The surface that this nanobody covered on the flagellar biosynthesis repressor FlbT was largely helical, with adjoining loops and a small contribution from strands.

Target sequence: MSGLILKLQPRERVLINGTIIENGDRRARFNILTADAKVLRMKDALHPNEVNSPVRRVAYIAQLAIIGDADPKDAKRQLLNGIESLSQILTDHDSRVHLNKATEAVIGDHFYNCMKALRQLLPREDRLLAYDGS

Starting nanobody sequence: QVQLVETGGGLVQAGGSLRLSCAASGNLFGKISMGWYRQAPGKQRELVAAIQSIWPPPYADSVQGRFTISRDNAKNAVYLQMNSLTPEDTAVYFCNAGLLRLDRPPSLYDYWGQGTQVTVSS

Folding the sequences together gives this model.
């Protein structure tokens, strides 16, 4: 039996195929069996007002595909372009690992995994943005 | 090219209702918001309400509870239901859409309709 394993913290909210659910008071583990389910944890979601950095802009494209607000074929094209652009500015080994995972995920139409990989770049991006002469 | 067309404006008595519609045509890839602004005579344009993906729509304080924004993604349209209208709601109402761009913040590429007049008589 294969599917998407979803581990939820107490009271954690998740979007599944347009429906927001909230976990109870204990950790829970679900195996989502439906292929192509649109899953997004609310804690991982980017608010439109937060889309203010290169990594966040690319991750937001993946989010749009996950939630059904962008055509998947268009999102795939834009994600590959965005990931390539990020590879020109995030050149360290760890960033390249995450960018490769994001690329593999997009090629396979796995937008949730793509967004997850891209979010791993945020700590380094935030450090770089804080360094710019503050 | 993205084009936004507003309909549904007009003259209405205080306490009445109107429903505005905005239909978008063209390539809307990366739509991050779509909604309504208004501009009263002698005032600056202000946000009325917007659809912001899966988050609750923001509303201007002055319209909270009276106006409801909704969308129909199949038609690339948003609607503004305006109830309990007052003369202070008199303005030109503009449809707006913000689109994501990878190389710059979205607000630079907002698209605007031509506007539709709403006049509320006392």

Every structure and binding outcome here came from computation, not experiment. Residues are numbered sequentially along each chain, not by an antibody scheme.

At the start, the binder's CDR1 rested Phe29 against target Ala70, Asp74, Ala75 and Gln78, and Ile32 against target Tyr60. CDR2 contributed Ile54 and Trp55, CDR3 contributed Leu100 and Leu102, and framework Arg71 formed a salt bridge with target Asp69. Each round mutated the current lead, initially this design.

In round one, binding was evaluated for W55G+P105D, which was predicted to hurt it severely. Binder Trp55 had lain against target Ala45, Leu46, His47 and Pro48, while Pro105 in CDR3 only grazed target Arg57. The variant could not be placed reliably. Loss of the broad indole ring seemed the likelier cause, although the mutations were not separated.

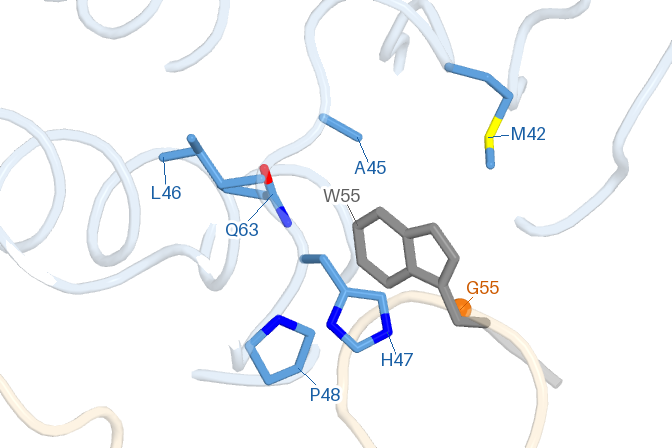
W55G beside target Ala45, Leu46, His47 and Pro48, with the old side chain gray, the new residue orange and the target's residues blue. Here and below, any dashes link polar atoms that lie close in one sampled model; a bond that most other predictions lack is treated as absent in the text.

Round two looked at G30S+I54Y, and the prediction was sharply reduced binding. Binder position 30 stayed peripheral. Binder Ile54 had met target Leu15, Met42 and Ile67; tyrosine gave up Met42, reached Gly18 and Ile20, and hydrogen-bonded to Asp69. Binder Leu100 meanwhile lost target Ile61. The larger ring may have disturbed the fit, but the contacts did not clearly explain so large a drop.

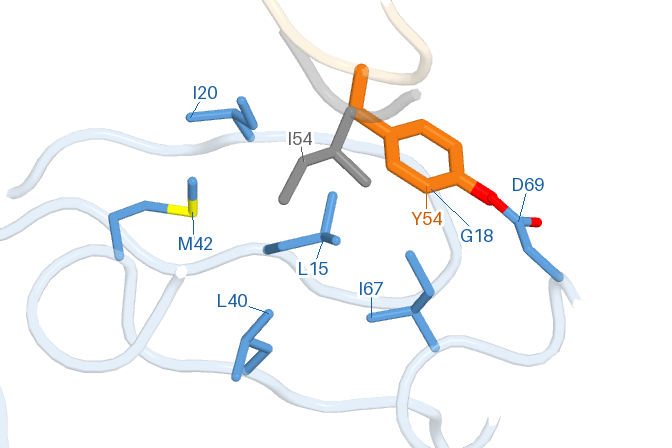
I54Y among target Leu15, Ile20, Met42, Ile67 and Asp69.

L100Q+R104I, in round three, was modelled as probably a much worse binder. Binder Leu100 had covered target Arg57, Tyr60 and Ile61. Glutamine kept Tyr60 and hydrogen-bonded to the Arg57 backbone but left Ile61. Binder Ile104 found no stable partner where arginine had brushed target Arg57, which binder Leu102 also lost. A polar amide was plausibly a poor exchange for nonpolar packing.

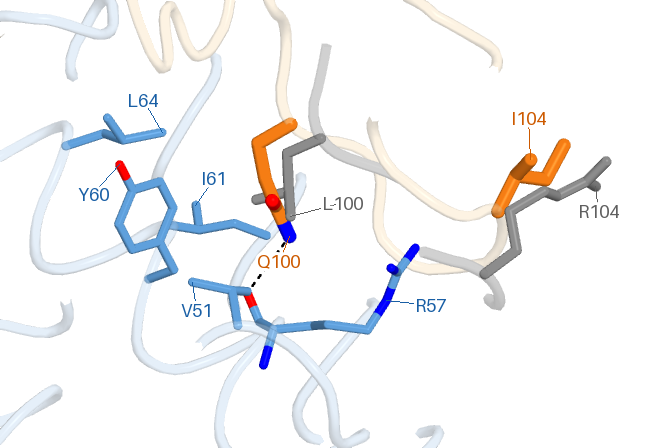
L100Q+R104I near target Arg57, Tyr60 and Ile61.

For the complex in round four, K31L+I32L was a predicted gain in affinity. Binder Ile32 had reached only target Tyr60, whereas leucine, which branches farther from the backbone, added Pro48 and Val51. Binder position 31 stayed marginal. Binder Phe29 gained target Ile61, and binder Gln52 hydrogen-bonded to target Asn49. These gains apparently outweighed several losses, including the framework salt bridge. The variant replaced the starting design as the current lead.

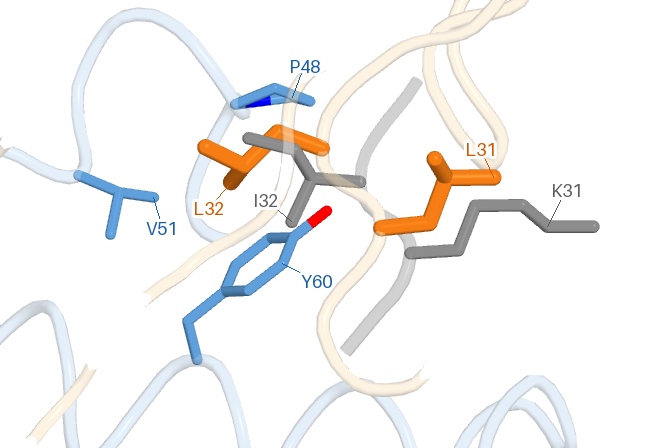
K31L+I32L with target Pro48, Val51 and Tyr60.

Binding was next evaluated for L100V+P106I, which in round five was predicted to help. Binder Pro106 had touched only target Arg57; isoleucine also reached Pro54, Val58, Ser85 and Leu86, spanning two helical stretches. The smaller binder Val100 kept target Arg57 and Ile61 but released Tyr60, which formed a backbone hydrogen bond with binder Leu31. Binder Leu102 traded target Arg57 for Leu79 and Gly82. Broader nonpolar coverage probably explained the gain, and both mutations joined the current lead.

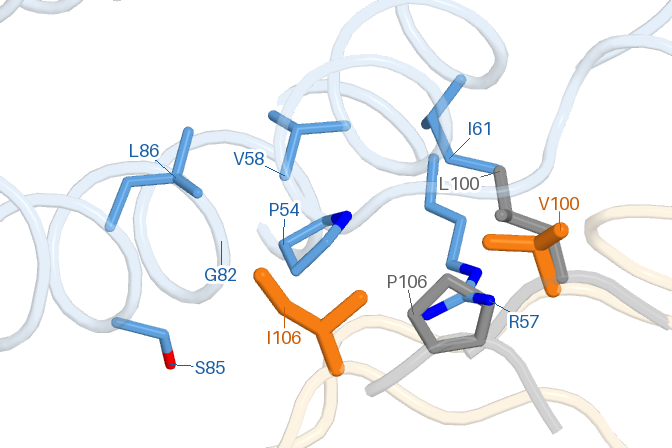
L100V+P106I with target Pro54, Arg57, Val58, Ile61, Ser85 and Leu86.

Round six examined L31S+Q52W, and the computed call was far weaker binding. Binder Ser31 lost the backbone hydrogen bond with target Tyr60. In CDR2, Trp52 leaned on target His47 and Pro48 but forfeited glutamine's hydrogen bond to target Asn49, and binder Leu108 left target Arg57. The added aromatic surface apparently did not repay these losses.

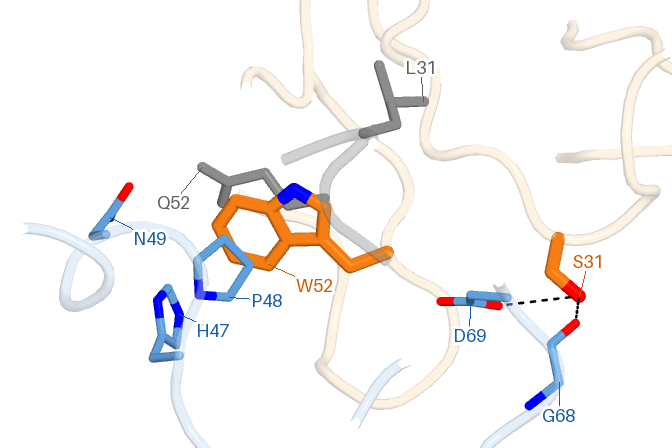
L31S+Q52W near target His47, Pro48 and Asn49.

The prediction for L32V+I106V, in round seven, marked it as probably a far poorer binder. Each mutation removed a single carbon. Binder Val32 no longer reached target Val51, and binder Val106 retained only target Arg57. The backbone hydrogen bonds from binder Leu31 to target Tyr60 and from binder Leu102 to target Gln78 also disappeared. Side-chain reach seemed to matter as well as hydrophobicity.

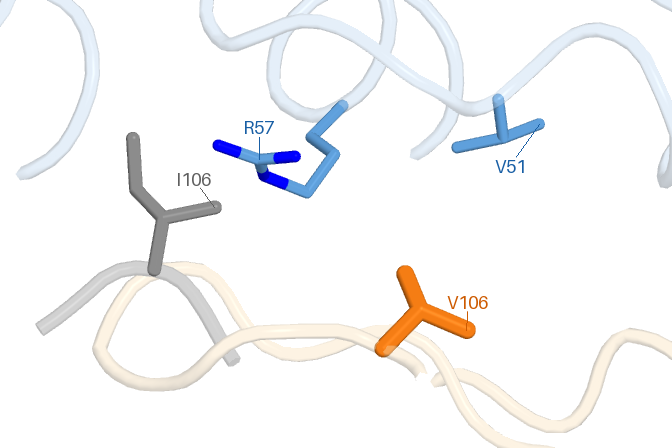
I106V beside target Val51 and Arg57.

In complex with the target, round eight's D103H+R104T variant was predicted to be roughly affinity-neutral. In CDR3, Asp103 had hydrogen-bonded to target Gln78, and Arg104 had lain along target Asn81 and Glu84. Histidine instead made a backbone hydrogen bond with target Ser85, which threonine only skimmed, and binder Ile106 gained target Gly82. The exchanges seemed to cancel, and the current lead stood.

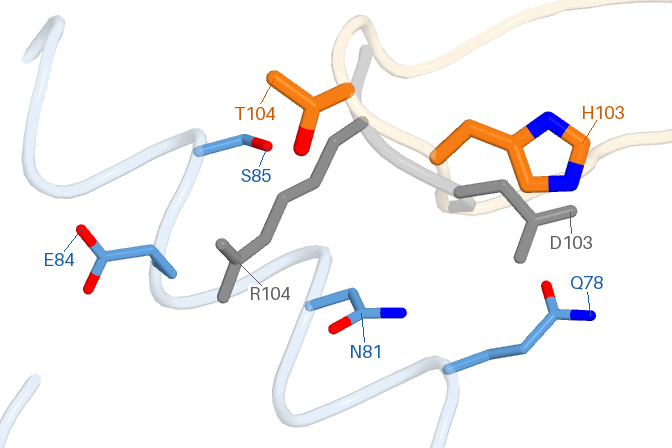
D103H+R104T with target Gln78, Asn81, Glu84 and Ser85.

Round nine evaluated L31Q+L32F, which greatly hurt modelled binding. Binder Phe32 kept target Pro48 and Tyr60 but missed Val51, while binder Gln31 lost the backbone bond with target Tyr60. Hydrogen bonds from binder Gln52 and Leu102 went too. A flat ring may have fitted less well than branched leucine, though either mutation could have been responsible.

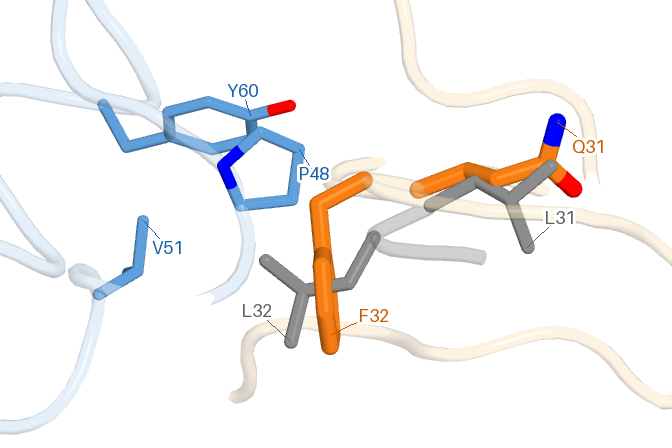
L31Q+L32F beside target Pro48, Val51 and Tyr60.

Round ten looked at L102E+L108I, and the prediction was reduced binding. Binder Leu102 had nestled among target Val58, Ile61, Gln78, Leu79 and Gly82. Glutamate kept the backbone bond with target Gln78 but lay against only that residue and Asn81, consistent with a charge avoiding a nonpolar patch. Ile108 in CDR3 preserved leucine's contact with target Arg57, while binder Ile106 lost target Pro54 and Ser85.

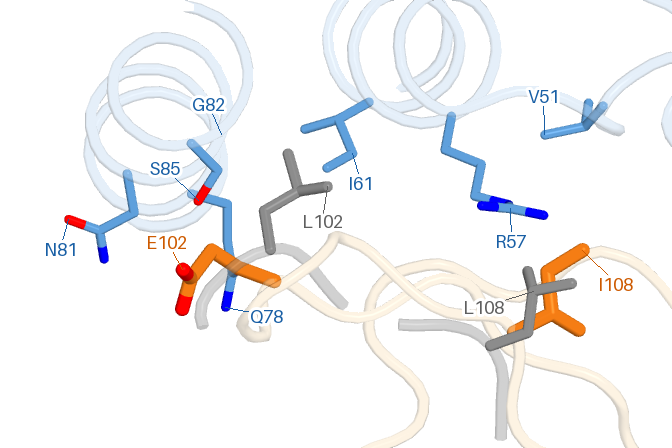
L102E+L108I near target Arg57, Ile61, Gln78 and Asn81.

L32I+W55G, in round eleven, was computed to be probably a much weaker binder. It restored the binder's original isoleucine and removed the indole that covered target Met42 and Ala45 through Pro48. No dependable pose emerged. Both variants carrying Gly55 had now behaved this way, which implicated the missing tryptophan without isolating it.

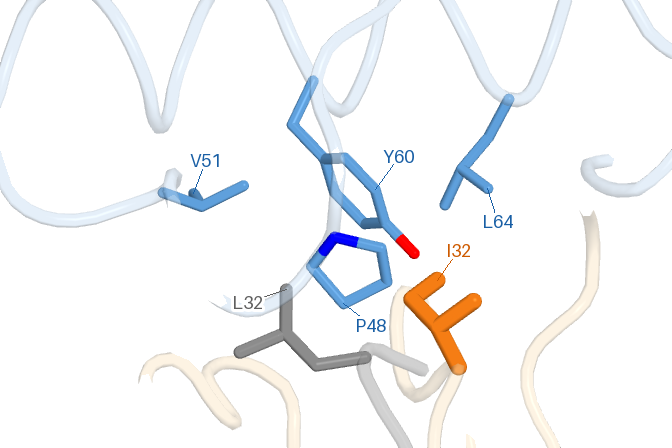
L32I with target Pro48, Val51, Tyr60 and Leu64.

For the complex in round twelve, L32Y+D103H was a large predicted loss of affinity. Binder Tyr32, like phenylalanine and valine before it, touched target Pro48 and Tyr60 without Val51. Binder His103 lost aspartate's bond to target Gln78, and hydrogen bonds from binder Leu31, Gln52 and Leu102 vanished. Because D103H had been tolerated alongside R104T, suspicion fell mainly on the tyrosine.

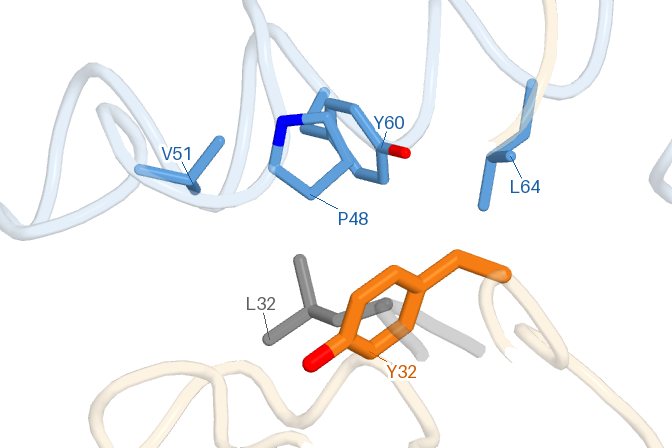
L32Y among target Pro48, Val51, Tyr60 and Leu64.

Binding was evaluated in round thirteen for R101T+L102N, which was predicted to harm it badly. Binder Arg101 had only grazed target Gln78, but binder Leu102 had been extensively engaged, and neither replacement held a lasting contact. The nanobody shifted, and its Leu32 left target Pro48 and Val51. As with glutamate, a polar residue at binder position 102 seemed unable to replace leucine.

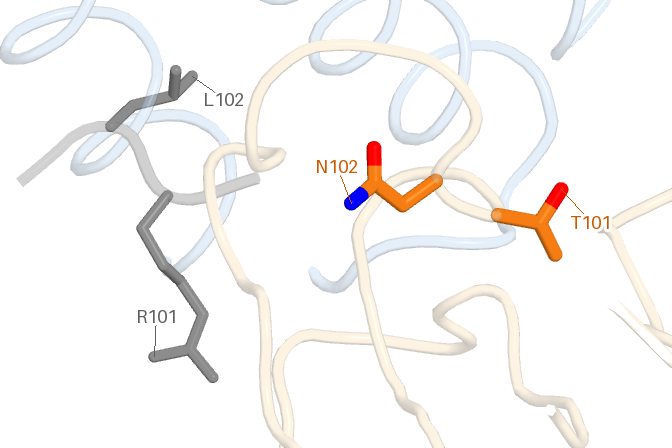
R101T+L102N, with no target residue near enough to be drawn.

Round fourteen examined L102E+L108W, and the computed call was weaker binding. This time binder Glu102 formed a salt bridge with target Arg57 and kept Val58 and Ile61, though not Leu79. Binder Trp108 retained target Arg57, added Val51 and Asn52, and hydrogen-bonded to the Val51 backbone. However, binder Val100 lost target Ile61, and binder Ile106 again lost target Pro54 and Ser85. The new polar bonds apparently could not offset the disrupted packing.

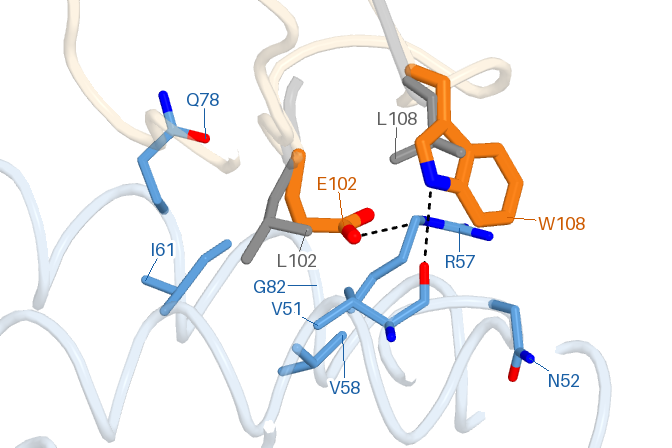
L102E+L108W with target Val51, Asn52, Arg57, Val58 and Ile61.

W55Y+V100Y, in round fifteen, was modelled as probably a far worse binder. Binder Tyr55 kept most of tryptophan's partners and hydrogen-bonded to the target backbone at Ala45 and His47. Binder Tyr100 added target Tyr60 and a bond to the Arg57 backbone. Yet the pose moved, and binder Leu102 lost target Leu79, Gly82 and its bond with Gln78. Extra bulk at binder position 100 may have displaced CDR3.

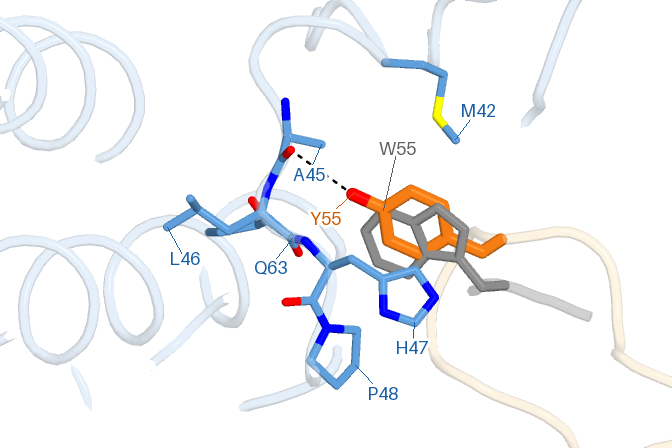
W55Y beside target Met42, Ala45, Leu46, His47 and Pro48.

The best design overall was the lead from round five, carrying K31L+I32L+L100V+P106I. It had a confidently modelled interface and was predicted to bind far better than the starting nanobody.

Final sequence: QVQLVETGGGLVQAGGSLRLSCAASGNLFGLLSMGWYRQAPGKQRELVAAIQSIWPPPYADSVQGRFTISRDNAKNAVYLQMNSLTPEDTAVYFCNAGLVRLDRPISLYDYWGQGTQVTVSS

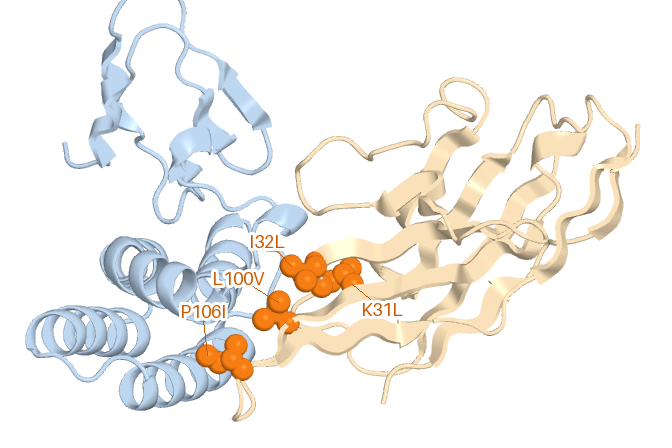
The whole final complex, with the target pale blue, the binder pale orange and the side chains that differ from the start as orange spheres.

Against FlbT, the predictions favored closely fitted nonpolar side chains on all three binder loops, although every mutation was paired and individual roles remained inferences. In CDR1 they favored Leu32, the only residue tried there that joined target Pro48, Val51 and Tyr60, alongside Leu31 and the never-varied Phe29. In CDR2 they favored Trp55 across target residues 45 to 48, Ile54 against target Leu15 and Met42, and Gln52 as a hydrogen-bond partner for target Asn49. In CDR3 they favored a compact aliphatic residue at 100, leucine at 102 and isoleucine at 106 against the target helices, while positions 103 and 104 tolerated a joint polar exchange.

The predictions argued against glycine at binder position 55, aromatic or shortened side chains at 32, shortening at 106, and polar or charged residues at 100 and 102. New hydrogen bonds or a salt bridge did not rescue predicted binding when the existing nonpolar packing was disturbed.